Student: The target is the Helicobacter ribonuclease P protein component.

Target sequence: MQSLKTKQDFDFVYKRGKRIYAKSFLIYVLKNQKQETFLGLSVSKKIGIACRRNQIKRRFRAICHLHQNKLQSLSLIIVPKIEILASSFSDLENDFLKCIKFFSKQQDF

Starting antibody Fv, with heavy (HC) and light (LC) chains each numbered sequentially: VH: QVQLQESGPGLVKPSETLSLTCTVSGFSVSDDDWHWVRQAPGKGLEWLGVILYDGKTKYNTPFTSRLTISVDTSKNQFSLKLSSVTAADTAVYYCARDESLDFDHWGQGTLVTVSS VL: EIVLTQSPDFQSVTPKEKVTITCRASQSLEPGLHWYQQKPDQSPKLLIKHISFLASGIPSRFSGSGSGTDFTLTINSLEAEDAATYYCQQSESYPWTFGQGTKLEIK

Tutor: Every structure and every effect on binding here is a computed prediction, not a measurement.

Student: What does the first round, LC serine 91 to glycine, do?

Tutor: Predicted affinity falls sharply from the start. LC Ser91 hydrogen-bonds to target Gln106 through its backbone, and the variant cannot be placed reliably on the target. Glycine could make that bond too, so its extra flexibility may be unsettling the loop.

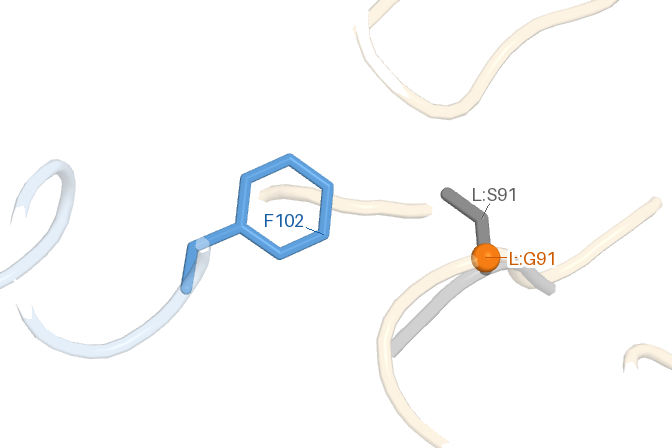
LC serine 91 to glycine, overlaid on the earlier pose near target Phe102, with old in gray, new in orange and target residues in blue. Throughout, dashed lines are the polar contacts of just the one model drawn; the text counts only contacts that most of the models share.

Student: And HC lysine 58 to isoleucine with LC serine 91 to leucine?

Tutor: The pair scores far below the starting design. HC Lys58 rests against target Phe109 and hydrogen-bonds to its backbone, while LC Ser91 holds target Gln106. With no dependable model of the new complex, either mutation could be responsible.

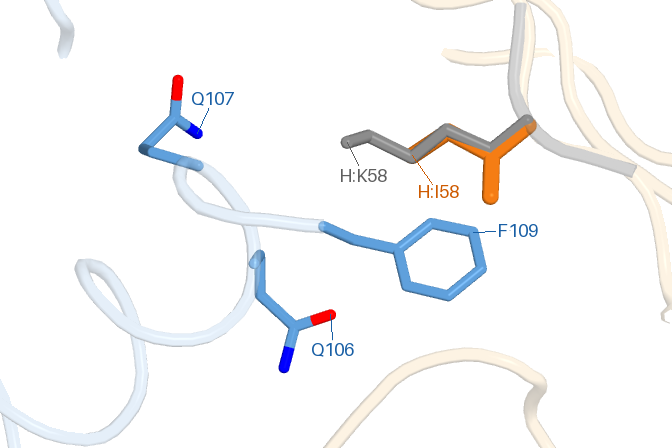
HC lysine 58 to isoleucine, overlaid on the earlier pose beside target Gln106, Gln107 and Phe109.

Student: What about HC leucine 101 to tryptophan?

Tutor: It is predicted to destabilize the complex greatly, so the starting design stays. HC Leu101, in CDR-H3, sits among target Lys18, Phe102 and Gln106. The variant's placement is uncertain, but tryptophan is plausibly too large for that space.

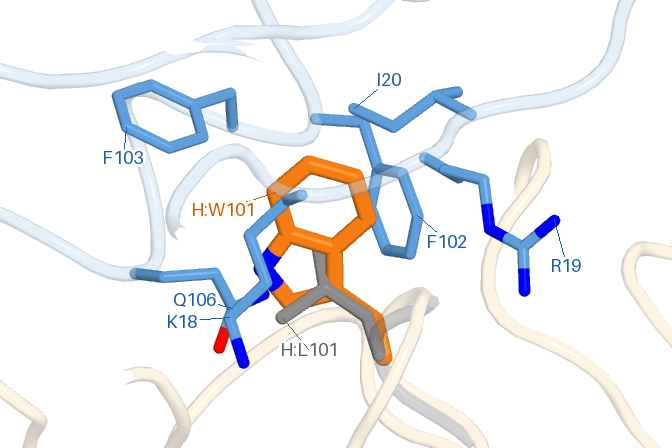
HC leucine 101 to tryptophan, overlaid on the earlier pose among target Lys18, Ile20, Phe102 and Gln106.

Student: How does HC lysine 56 to arginine fare with HC glutamate 99 to isoleucine?

Tutor: Predicted affinity rises, and both mutations enter the best design so far. In CDR-H2, HC Lys56 has no lasting contact, whereas arginine hydrogen-bonds to the side chain and backbone of target Gln107 and lies against target Phe109, as HC Leu52 now does. HC Ile99 gives up glutamate's salt bridge to target Arg19 but keeps the packing and the backbone hydrogen bond. Elsewhere, HC Asp32 loses its salt bridge to target Lys18. The new contacts may outweigh these losses, though neither mutation can be credited alone.

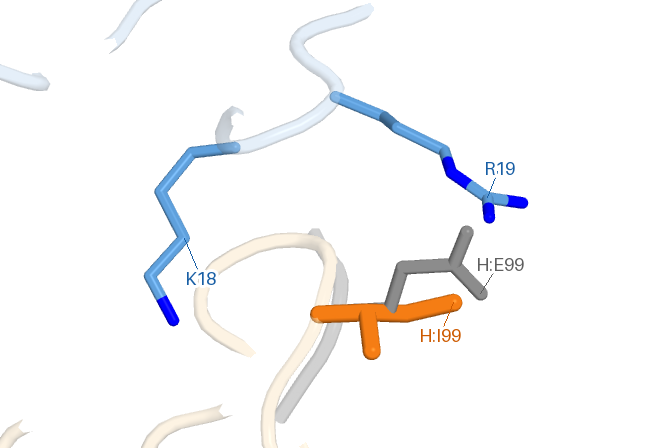
HC glutamate 99 to isoleucine, beside target Lys18 and Arg19.

Student: From there, what about HC isoleucine 99 to tryptophan and LC serine 91 to isoleucine?

Tutor: They score far below the best design so far. Both positions make backbone hydrogen bonds, to target Arg19 and Gln106 respectively. Larger side chains might displace those backbones, but the modelled arrangement is too uncertain to tell.

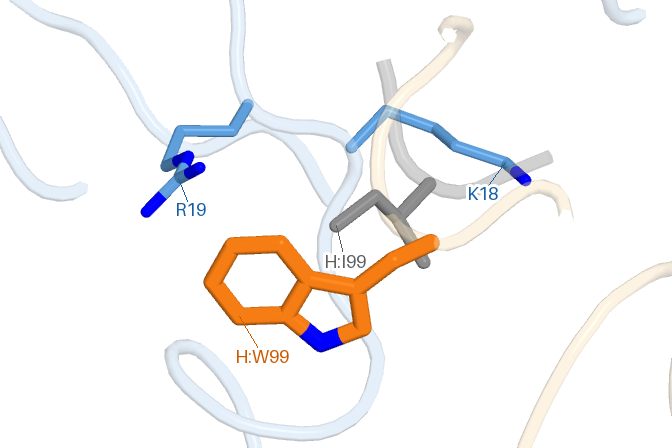
HC isoleucine 99 to tryptophan, beside target Lys18 and Arg19.

Student: What happens with HC tyrosine 53 to aspartate and HC lysine 58 to tryptophan?

Tutor: Predicted affinity drops steeply. HC Tyr53 leans on target Leu30 and hydrogen-bonds to the backbone of target Lys31, while HC Lys58 meets target Phe109. No convincing complex emerges afterward. Aspartate may be too short and charged to replace the ring, or tryptophan may not fit.

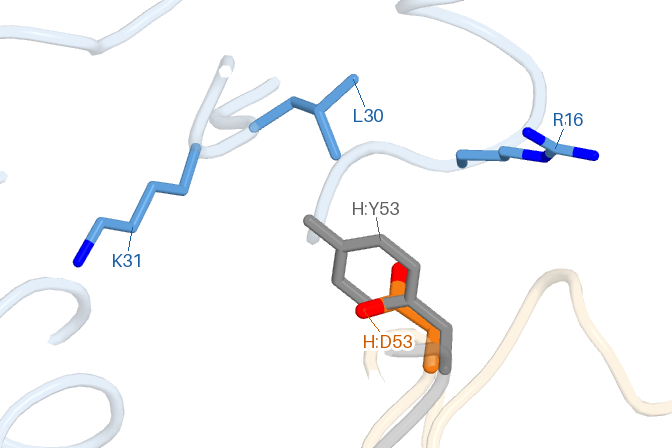
HC tyrosine 53 to aspartate, overlaid on the earlier pose near target Arg16, Leu30 and Lys31.

Student: And HC leucine 101 to phenylalanine with LC glycine 32 to tyrosine?

Tutor: Together they are predicted to destabilize the complex severely. HC Leu101 packs against target Phe102, which LC Gly32 only grazes. Adding rings at both positions could crowd that spot, although the variant has no trustworthy placement to confirm it.

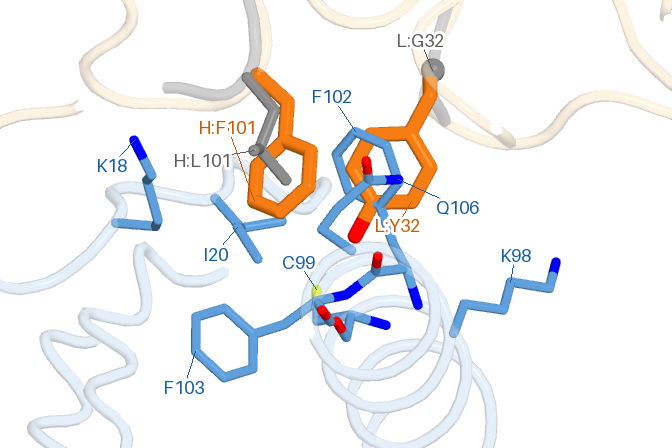
HC leucine 101 to phenylalanine and LC glycine 32 to tyrosine, overlaid on the earlier pose around target Ile20, Cys99 and Phe102.

Student: What comes of HC arginine 56 to leucine and LC histidine 50 to serine?

Tutor: This round scores below the best design so far. HC Leu56 loses arginine's contacts with target Gln107 and Phe109. LC Ser50 loses histidine's packing against target Ile20 and its hydrogen bond to the backbone of target Tyr21. Both replacements are shorter and probably cannot reach.

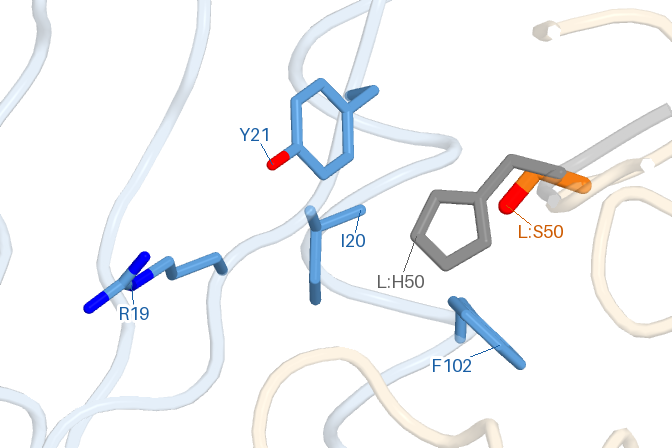
LC histidine 50 to serine, near target Arg19, Ile20, Tyr21 and Phe102.

Student: How about HC leucine 101 to phenylalanine with LC phenylalanine 53 to histidine?

Tutor: The pair is predicted to stabilize the complex, and both are carried forward. HC Phe101 keeps leucine's partners and adds target Ile20 and Phe103, spanning a largely hydrophobic patch between strand and helix. In CDR-L2, LC His53 still lies against target Tyr21, and its ring nitrogens allow hydrogen bonds to target Lys81 and the backbone of target Ala22. Their shares of the gain are unknown, but the earlier loss with HC Phe101 now points toward LC Tyr32, alone or in combination.

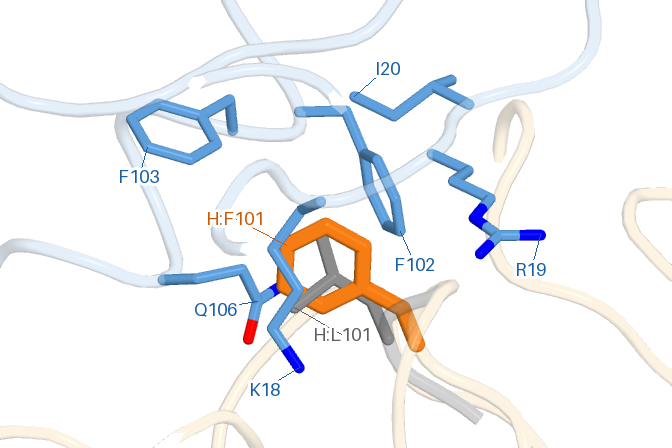
HC leucine 101 to phenylalanine, among target Lys18, Ile20, Phe102, Phe103 and Gln106.

Student: What does LC histidine 53 to serine do?

Tutor: Predicted affinity falls a long way, and the antibody no longer settles into a clear position. Serine is polar too, but it probably cannot cover target Tyr21 or reach target Lys81 as histidine does.

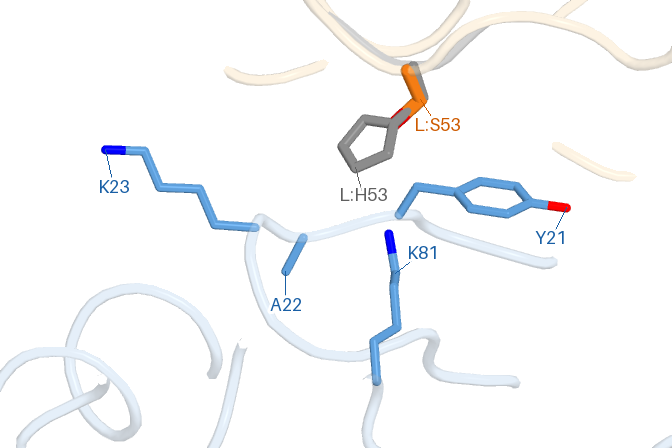
LC histidine 53 to serine, overlaid on the earlier pose near target Tyr21, Ala22 and Lys81.

Student: And HC serine 100 to glutamine with LC histidine 50 to asparagine?

Tutor: They score far below the best design so far. HC Ser100 touches target Arg19, and LC His50 covers target Ile20 and Tyr21 on the same strand. The new contacts cannot be read reliably, so added bulk and a lost ring are both possible causes.

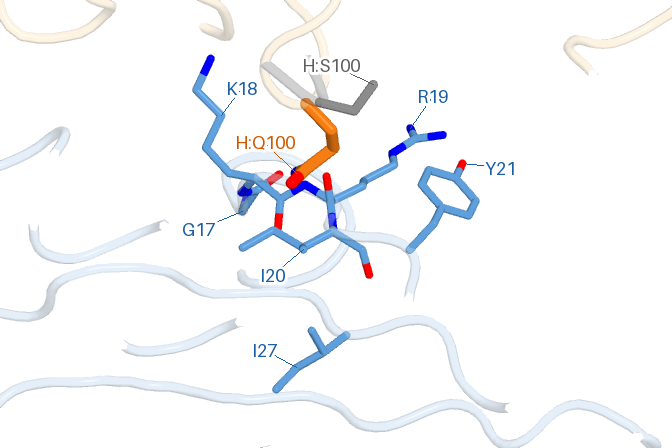
HC serine 100 to glutamine, overlaid on the earlier pose along target Arg19, Ile20 and Tyr21.

Student: What about HC phenylalanine 101 to alanine and LC serine 93 to lysine?

Tutor: Predicted affinity falls heavily. HC Ala101 keeps only target Phe102, losing Lys18, Ile20, Phe103 and Gln106. LC Lys93 loses serine's faint touch on target Gln106, and neighboring LC Glu92 loses its backbone hydrogen bond there. The vacated patch is a likely cause, though lysine may also suit this positively charged surface poorly.

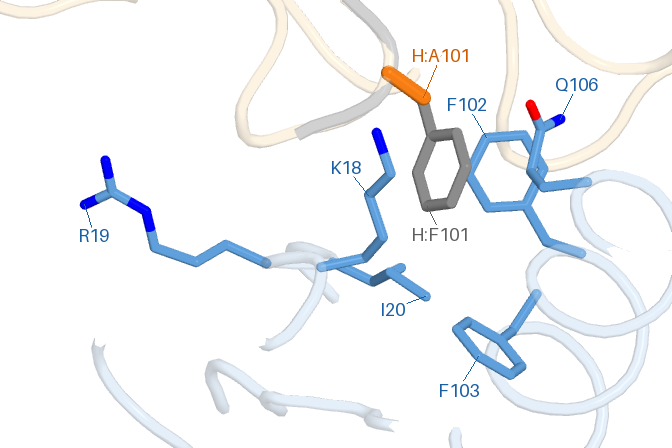
HC phenylalanine 101 to alanine, among target Lys18, Ile20, Phe102, Phe103 and Gln106.

Student: How do HC serine 30 to tyrosine and LC serine 91 to threonine fare?

Tutor: They score about level with the best design so far and are not kept. HC Tyr30 only brushes target Arg16, as serine does. LC Thr91 preserves the backbone hydrogen bond to target Gln106, perhaps because threonine, unlike glycine, leucine or isoleucine, offers a small, serine-like side chain.

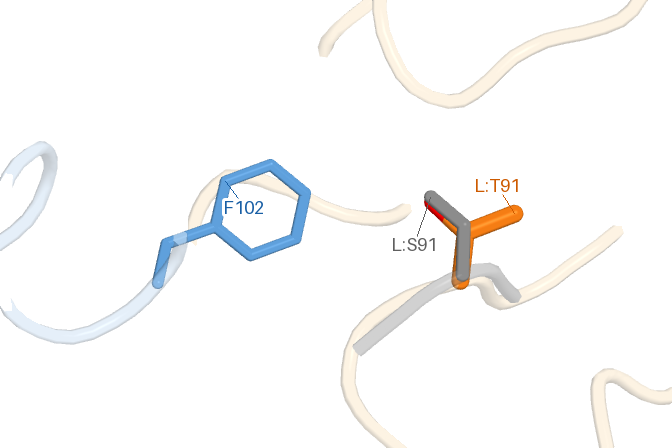
LC serine 91 to threonine, near target Phe102.

Student: And LC proline 31 to valine?

Tutor: Predicted affinity rises, making this the best design so far. In CDR-L1, LC Val31 keeps proline's contact with target Phe102 and adds target Lys98 on the same helix. LC Glu30 shifts its salt bridge from target Lys98 to Lys101. Removing proline's constraint may let the loop fit the helix more closely.

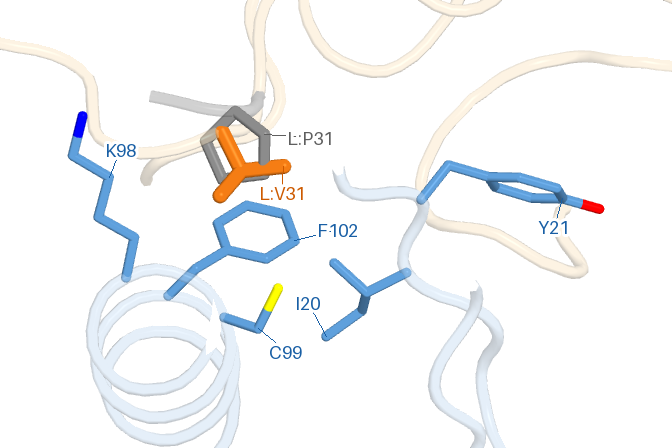
LC proline 31 to valine, near target Lys98, Cys99 and Phe102.

Student: What does HC leucine 52 to alanine do?

Tutor: Predicted affinity is essentially unchanged, so leucine stays. By now HC Leu52 has no persistent target contact, and alanine merely skims target Phe109, which suggests this position contributes little.

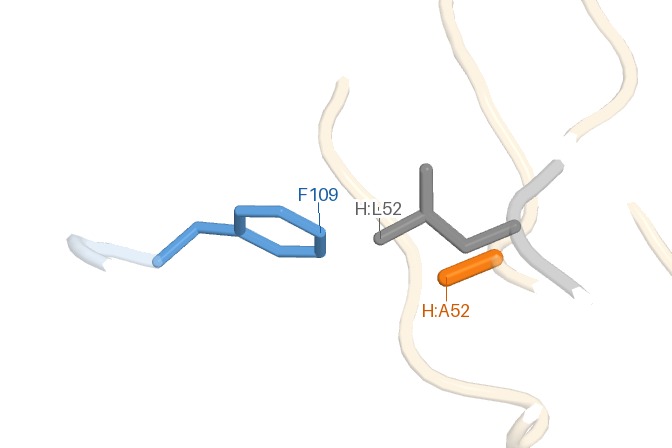
HC leucine 52 to alanine, near target Phe109.

Student: Which design is best overall?

Tutor: The one carrying HC Arg56, Ile99 and Phe101 with LC Val31 and His53. It scores far above the start, and its interface is confidently predicted, although HC Arg56 shows no steady contact there.

Final sequence: VH: QVQLQESGPGLVKPSETLSLTCTVSGFSVSDDDWHWVRQAPGKGLEWLGVILYDGRTKYNTPFTSRLTISVDTSKNQFSLKLSSVTAADTAVYYCARDISFDFDHWGQGTLVTVSS VL: EIVLTQSPDFQSVTPKEKVTITCRASQSLEVGLHWYQQKPDQSPKLLIKHISHLASGIPSRFSGSGSGTDFTLTINSLEAEDAATYYCQQSESYPWTFGQGTKLEIK

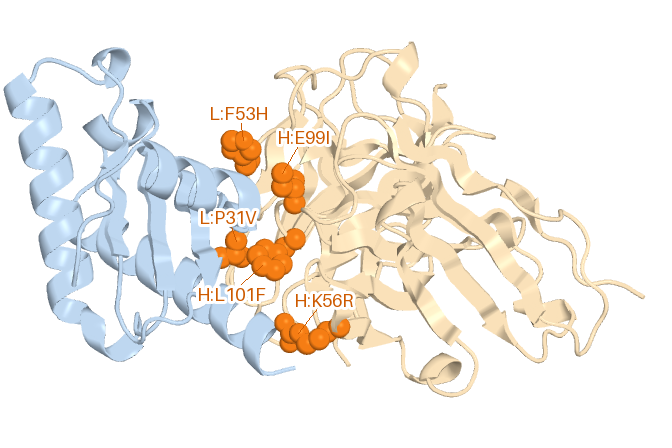
The whole final complex, with the target pale blue, the binder pale orange and side chains that differ from the start as orange spheres.

Student: So what does this target want from a binder?

Tutor: The predictions favor a snug hydrophobic center, with phenylalanine at HC 101 against target Ile20, Phe102 and Phe103, and valine at LC 31 on the helix. They favor histidine rings at LC 50 and 53 around target Tyr21, and backbone hydrogen bonds from HC 99 to target Arg19 and from LC 91 and 92 to target Gln106, with serine or threonine at LC 91.

Around that center, acidic residues meet the target's positive charges. HC Asp31, Asp33 and Asp98 engage target Lys15, Arg16 and Lys18 between them, while LC Glu30 and Glu92 pair with target Lys101 and Lys105, though no round tests these directly.

The predictions most clearly disfavor tryptophan at HC 101, glycine at LC 91 and serine at LC 53. Paired mutations add more tentative warnings against alanine at HC 101, removing the ring at LC 50, and bulky side chains at LC 32 or 91.